# Fitting a nanobody to a DUF2969 family protein

This site posed a mixed chemical problem. Hydrophobic side chains, which favor burial, lay among acidic ones, which are costly to bury without a polar partner, and a nearby strand offered backbone hydrogen bonds. The target was a DUF2969 family protein from Agrilactobacillus fermenti, possibly a single domain of it, and the binder was a 115-residue nanobody. All structures and binding effects described here were computed, and none was measured.

Target sequence: MAKKEQKIDVEVKDISAGETQKFELWIKDSAFATITQISEQRFETQFASQIEPRHFKTLDDAINDALMEYNLHRGS

Starting nanobody: QVQLQESGGGLVQAGGSLRLSCAVSGITSSGYSVYWYRQAPGKQRELVAIIMYDGITIYADSAKGRFTISRDNTKNTVYLQMDNLKPEDTAVYYCNANYGSGPYWGQGTQVTVSS

Predicted structure:
Amino acid sequence: MAKKEQKIDVEVKDISAGETQKFELWIKDSAFATITQISEQRFETQFASQIEPRHFKTLDDAINDALMEYNLHRGS
Amino acid sequence: QVQLQESGGGLVQAGGSLRLSCAVSGITSSGYSVYWYRQAPGKQRELVAIIMYDGITIYADSAKGRFTISRDNTKNTVYLQMDNLKPEDTAVYYCNANYGSGPYWGQGTQVTVSS
């Protein structure tokens, strides 16, 4: 069987300023997480539903974590 | 070593289409994500689209409904299909792979959309 591409209706809004990358992750009309580059190898994810942020060395890890967290909240 | 090479840019009329390619060498698997960015003159670089290592795609609001990112693992190449192009899409487009101690960037390909 061909591998089925998983569809997730997550959009990214690039709100970067200067040399610092900053992204909002959205489902429909609701932002559920913000990822901010703190330094070259440090990204911070703040979820709308959580008080404590999470930290990652790469943007890829931050995005992957956010997608996984969203799926857990959907009960998947 | 890891290298990314963009191609497929050019001059196109508004409403037209282009397909950009990002050929990846030096990585022996599809276990990496590819990001497309663009930068117009005098503006900050902005994220356009992502294809994650597991095939999940994510689009910026400016690209939603007009651009499609895809991957051909047999060619180790990621594509950005751009439809219904507008003059504001004029920019240098860069692909970027987050892998190992990266990121790794391509050299960019120019897209120019005339009105």

Residues are numbered sequentially along each chain, without an antibody numbering scheme. At the start, the binder's CDR1 and CDR2 loops met a target helix bearing L59, D60, I63 and N64, while CDR2 and the framework lay along the target strand from E11 to D14. Each round changed the baseline, meaning the best design up to that point.

## Round 1: Y35F and Y59I

In the computational screen, Y35F with Y59I was predicted to weaken binding. Binder Y35, in CDR1, had packed against target L59 and I63 and hydrogen-bonded to D60. Binder Y59, in CDR2, had paired its backbone with target V12. Phenylalanine removed a hydroxyl and isoleucine replaced a ring, but the variant had no reliable pose, and neither change could be singled out.

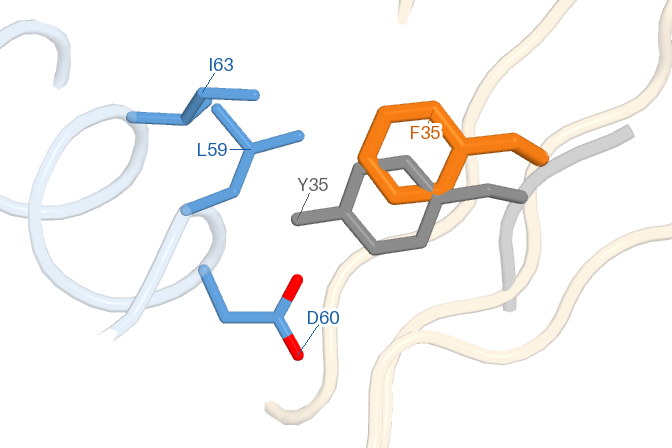
Y35F beside target L59, D60 and I63, with the old side chain gray, the new one orange and target residues blue. Each close-up shows one of several predicted models, with close polar atoms joined by dashes; some don't hold up in repeat predictions, and the text doesn't count them.

## Round 2: I50Y and Y53I

The I50Y and Y53I variant was expected to bind less well. Within CDR2, I50 had only grazed target I63, whereas Y53 had packed against and hydrogen-bonded to target N64. Added bulk at 50 or lost polarity at 53 might have been responsible, but the modelled complex was too uncertain to say.

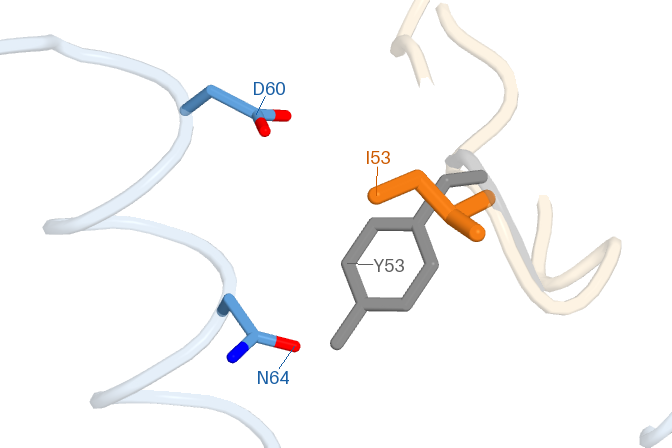
Y53I, overlaid on the baseline pose, with target D60 and N64.

## Round 3: N98E and S101E

Assessed against the target, N98E with S101E gave a large predicted gain in affinity. In CDR3, N98 had hardly reached target L59 and D60, and the longer E98 packed against D60. Binder position 101 made no steady contact before or after. Elsewhere, binder K64 gained a salt bridge to target D9, binder M52 shifted from target N64 to D60, and binder I56 left target I8.

Extra acid near an acidic helix was not an obvious fit, so the benefit may have come from how the whole interface settled. The two changes were never separated, and both entered the baseline.

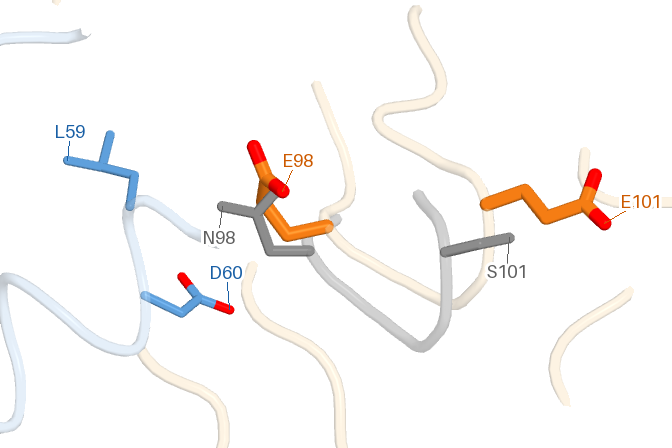
N98E and S101E, with target L59 and D60.

## Round 4: Y35F and I56V

With Y35F and I56V, the binder's computed affinity fell sharply. F35 still packed against target L59, and also against D60, but it lacked tyrosine's hydrogen bond to D60. In CDR2, the shorter V56 only brushed target L67, which I56 had packed against. Binder E98 also came close to the like charge of target D60. Any of these could have contributed.

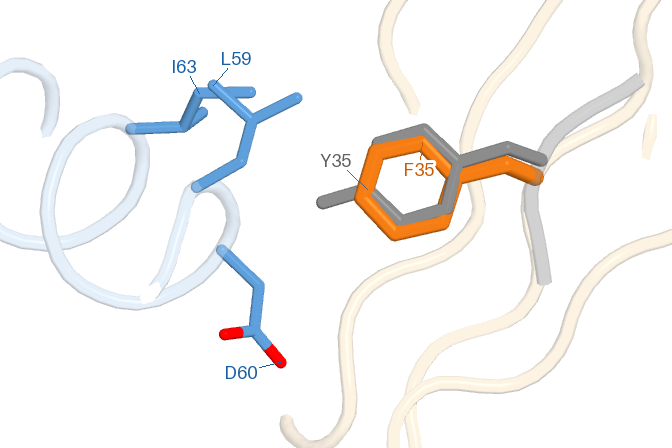
Y35F with target L59, D60 and I63.

## Round 5: I58Q and Y59F

For I58Q with Y59F, predicted binding deteriorated greatly relative to the baseline. Binder I58, in CDR2, had packed along target V10, E11 and V12, next to the backbone link made by binder Y59. A polar glutamine plausibly suited those valines poorly, although no dependable pose emerged and the loss of Y59's hydroxyl may also have mattered.

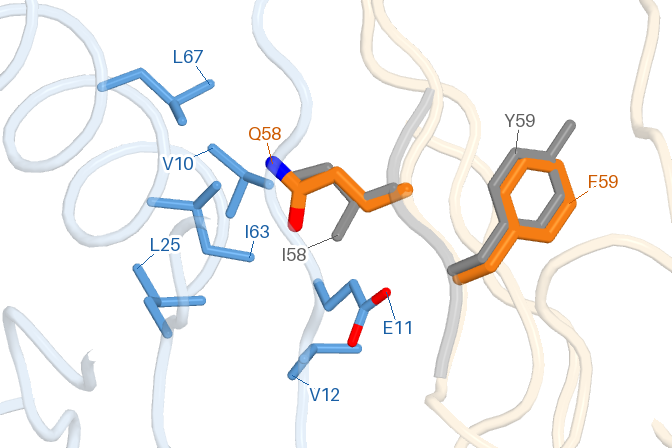
I58Q and Y59F, overlaid on the baseline pose, with target residues including V10, E11, V12 and I63.

## Round 6: Y59D

In the modelled complex, Y59D was a strongly affinity-reducing change, and it left no trustworthy pose. Binder Y59 had bonded to target V12 through its backbone, which aspartate also has, so the contacts did not explain the result. The tyrosine ring may have helped hold this stretch of the binder in shape.

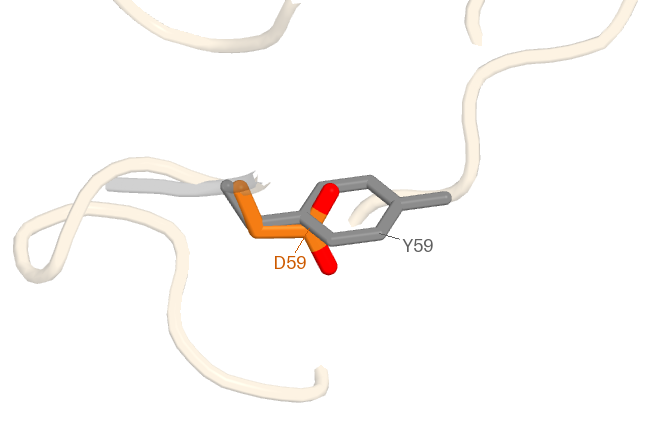
Y59D, overlaid on the baseline pose, with no target residue near enough to be drawn.

## Round 7: M52Y and Y59W

M52Y with Y59W was predicted to weaken binding greatly. The flexible M52 of CDR2 had fitted against target D60 and I63, while binder Y59 held the backbone link to target V12. Both replacements were bulkier, so crowding was possible, but the pose was too uncertain to locate a clash.

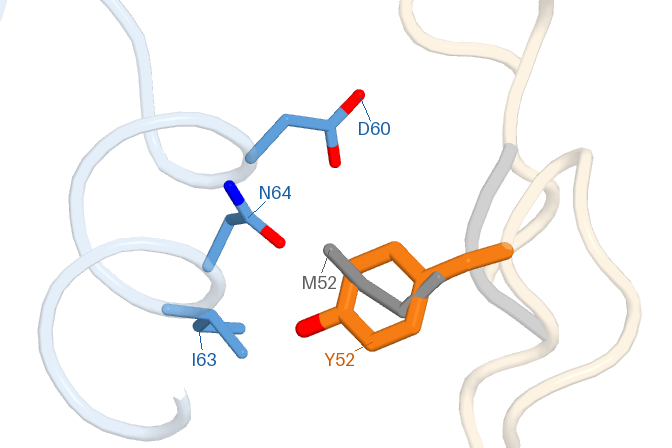
M52Y, overlaid on the baseline pose, with target D60, I63 and N64.

## Round 8: S33N and I58K

The S33N and I58K variant was expected to bind far less well. In CDR1, the small S33 had hydrogen-bonded to target D60. Lysine at binder 58 would have brought a charge toward target V10 and V12, perhaps a poor trade even with the acidic E11 nearby. No convincing pose was found, and the two effects could not be disentangled.

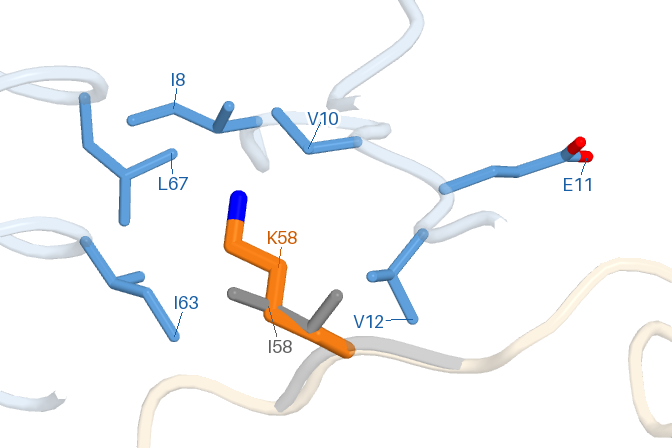
I58K, overlaid on the baseline pose, with target residues including V10, E11, V12 and I63.

## Round 9: Y53R

Y53R gave essentially no change in predicted affinity. Binder Y53 had packed against target D60 and hydrogen-bonded to N64. Arginine formed a salt bridge with D60 instead, and binder M52 moved from D60 to N64. One polar interaction seemed to have been traded for another of similar worth, and the baseline kept its tyrosine.

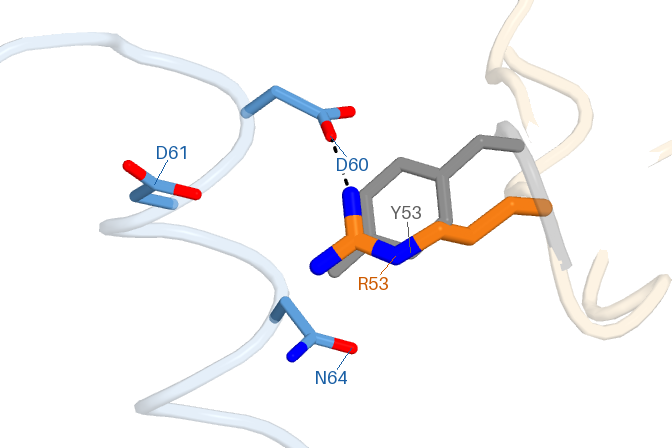
Y53R with target D60, D61 and N64.

## Round 10: Y53F

With Y53F, computed affinity held roughly steady. The ring packed against target N64 without a hydrogen bond, and binder M52 again moved from target D60 to N64. This suggested that the tyrosine's hydroxyl had added little on balance. The change was not kept.

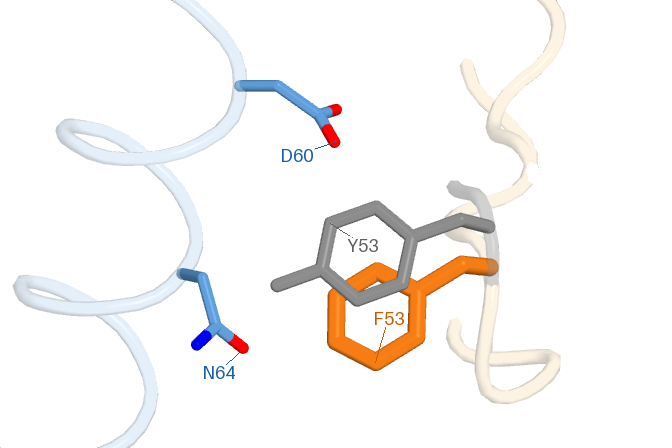
Y53F with target D60 and N64.

## Round 11: I58V

For I58V, predicted binding deteriorated. Where binder I58 had packed against target V10, E11 and V12, valine retained only V12. Binder L47, in the framework, also lost its packing and backbone hydrogen bond with target D14. New helix contacts from binder S33, M52 and Y53 apparently did not compensate. Because valine is also hydrophobic, the result suggested that reach mattered here.

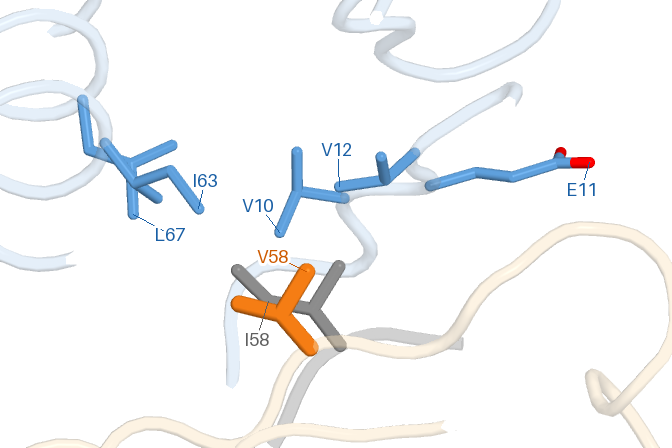
I58V with target V10, E11, V12, I63 and L67.

## Round 12: D54S

D54S was an affinity-reducing change in the model. This CDR2 position made only glancing contact, with target N64 before and K3 afterward. Binder Y53 exchanged its hydrogen bond to target N64 for packing, binder M52 left target D60, and binder I56 reached target I8. These shifts gave no clear explanation, though aspartate may have helped shape the loop.

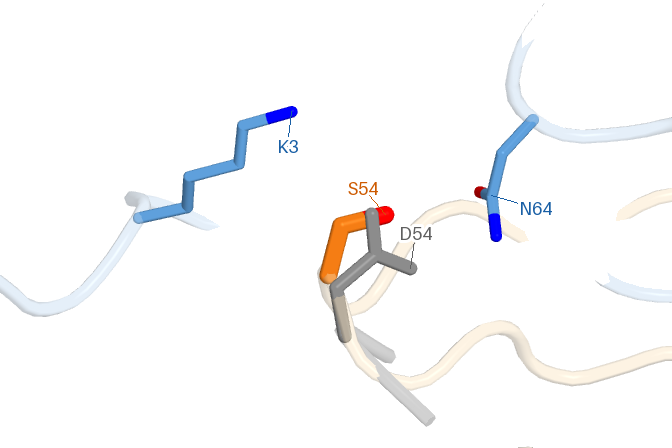
D54S with target K3 and N64.

## Round 13: Y35S

Y35S was predicted to weaken binding greatly. Binder Y35 had packed against target L59 and hydrogen-bonded to D60. Serine kept a hydroxyl but was probably too short to do either job, and the variant could not be placed reliably on the target.

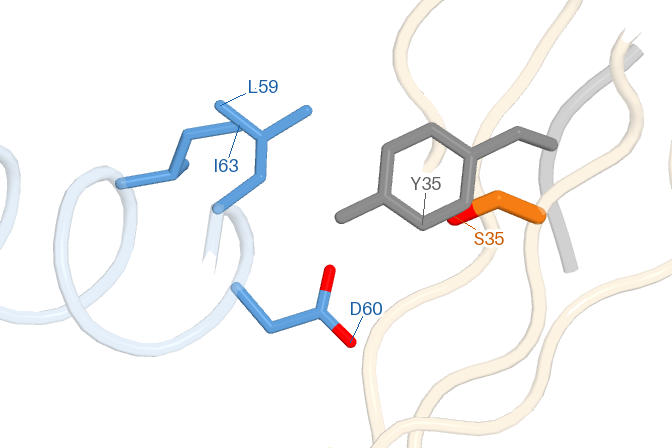
Y35S with target L59, D60 and I63.

## Round 14: Y53R and T57L

The Y53R and T57L variant was expected to bind better. Binder R53 gave up tyrosine's hydrogen bond to target N64 and formed salt bridges with both D60 and D61 on the target helix. In CDR2, T57 had made no steady contact, and L57 lightly touched target V10. Binder M52 moved from target D60 to N64, binder L47 lost packing against target D14, and the binder's own D61 approached the like-charged target E11.

Since Y53R alone had been about neutral, the predicted gain appeared to need T57L, either by itself or together with arginine. Both changes joined the baseline.

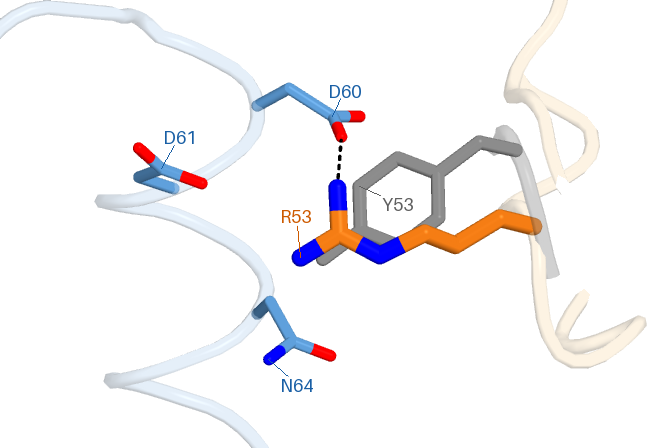
Y53R with target D60, D61 and N64.

## Round 15: Y35I

Y35I gave a predicted gain in affinity. Isoleucine kept the packing against target L59 but lost all of tyrosine's contacts with D60. Binder S33 switched from hydrogen bonding to packing against D60, and framework R45 gained hydrogen bonds to target Q21. Binder L47 and I56 lost their packing against target V12 and L67, respectively.

The hydrogen bond from position 35 was therefore dispensable in this background. A compact hydrophobic side chain may have covered target L59 better than serine while letting the binder settle in a way that a ring did not. Y35I was carried forward.

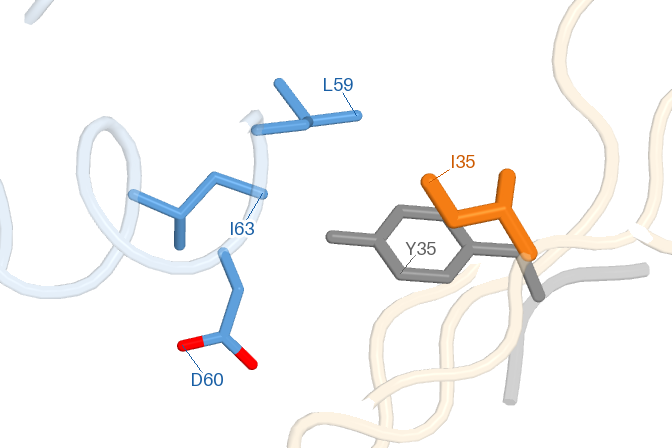
Y35I with target L59, D60 and I63.

## Round 16: S30N and G102R

With S30N and G102R, computed affinity stayed about level. Binder position 30, in CDR1, made no steady contact in either form. In CDR3, G102 had made a backbone hydrogen bond to target Q41, whereas R102 only grazed target Q41 and T58. Binder E101 gained a salt bridge to target K57 but neared the acidic target D61, and binder I50 left target L59. Gains and losses may have cancelled, and neither change was kept.

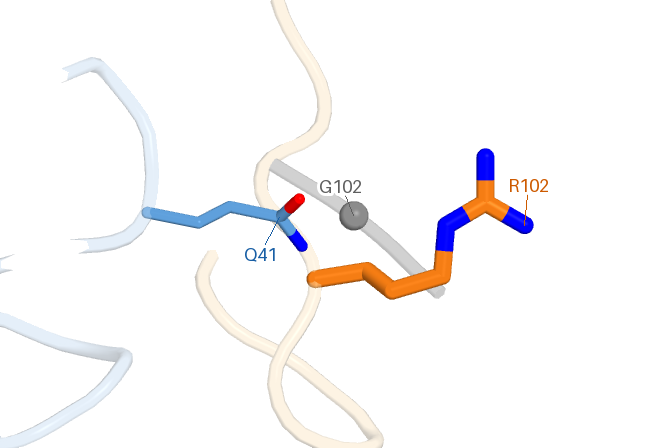
G102R with target Q41.

## The resulting design

The best design came from round 15 and carried Y35I, Y53R, T57L, N98E and S101E. It was predicted to bind far better than the starting nanobody, with a confidently modelled interface.

Final sequence: QVQLQESGGGLVQAGGSLRLSCAVSGITSSGYSVIWYRQAPGKQRELVAIIMRDGILIYADSAKGRFTISRDNTKNTVYLQMDNLKPEDTAVYYCNAEYGEGPYWGQGTQVTVSS

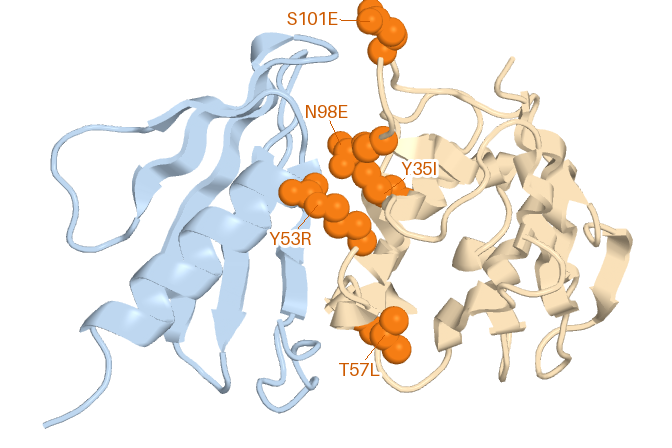
The whole final complex, with the target pale blue, the binder pale orange and side chains that differ from the start as orange spheres.

## What the target wanted from a binder

On the target helix, the predictions favored hydrophobic cover for L59 and I63, supplied by binder I35, I50, M52 and I58. At position 35, isoleucine was preferred to tyrosine, and serine was one to avoid. Binder R53 complemented target D60 and D61, although its advantage appeared only alongside L57, whose backbone bonded to target Q6 in the final model. The favored CDR3 carried E98 and E101 together, with E98 bonding to the backbone of target L59 and D60 and the backbone of binder 101 and 102 meeting target Q41.

Along the target strand, the predictions favored isoleucine at binder 58, spanning target V10 to V12. Binder Y59 and D61 made backbone bonds to target V12, and binder L47 made one to target D14. Shortening I58 or replacing D54 with serine was disfavored, as were the pairs that made position 58 polar. Every variant that replaced Y59 also fared worse, though only aspartate was tested alone, so the predictions favored leaving that tyrosine in place.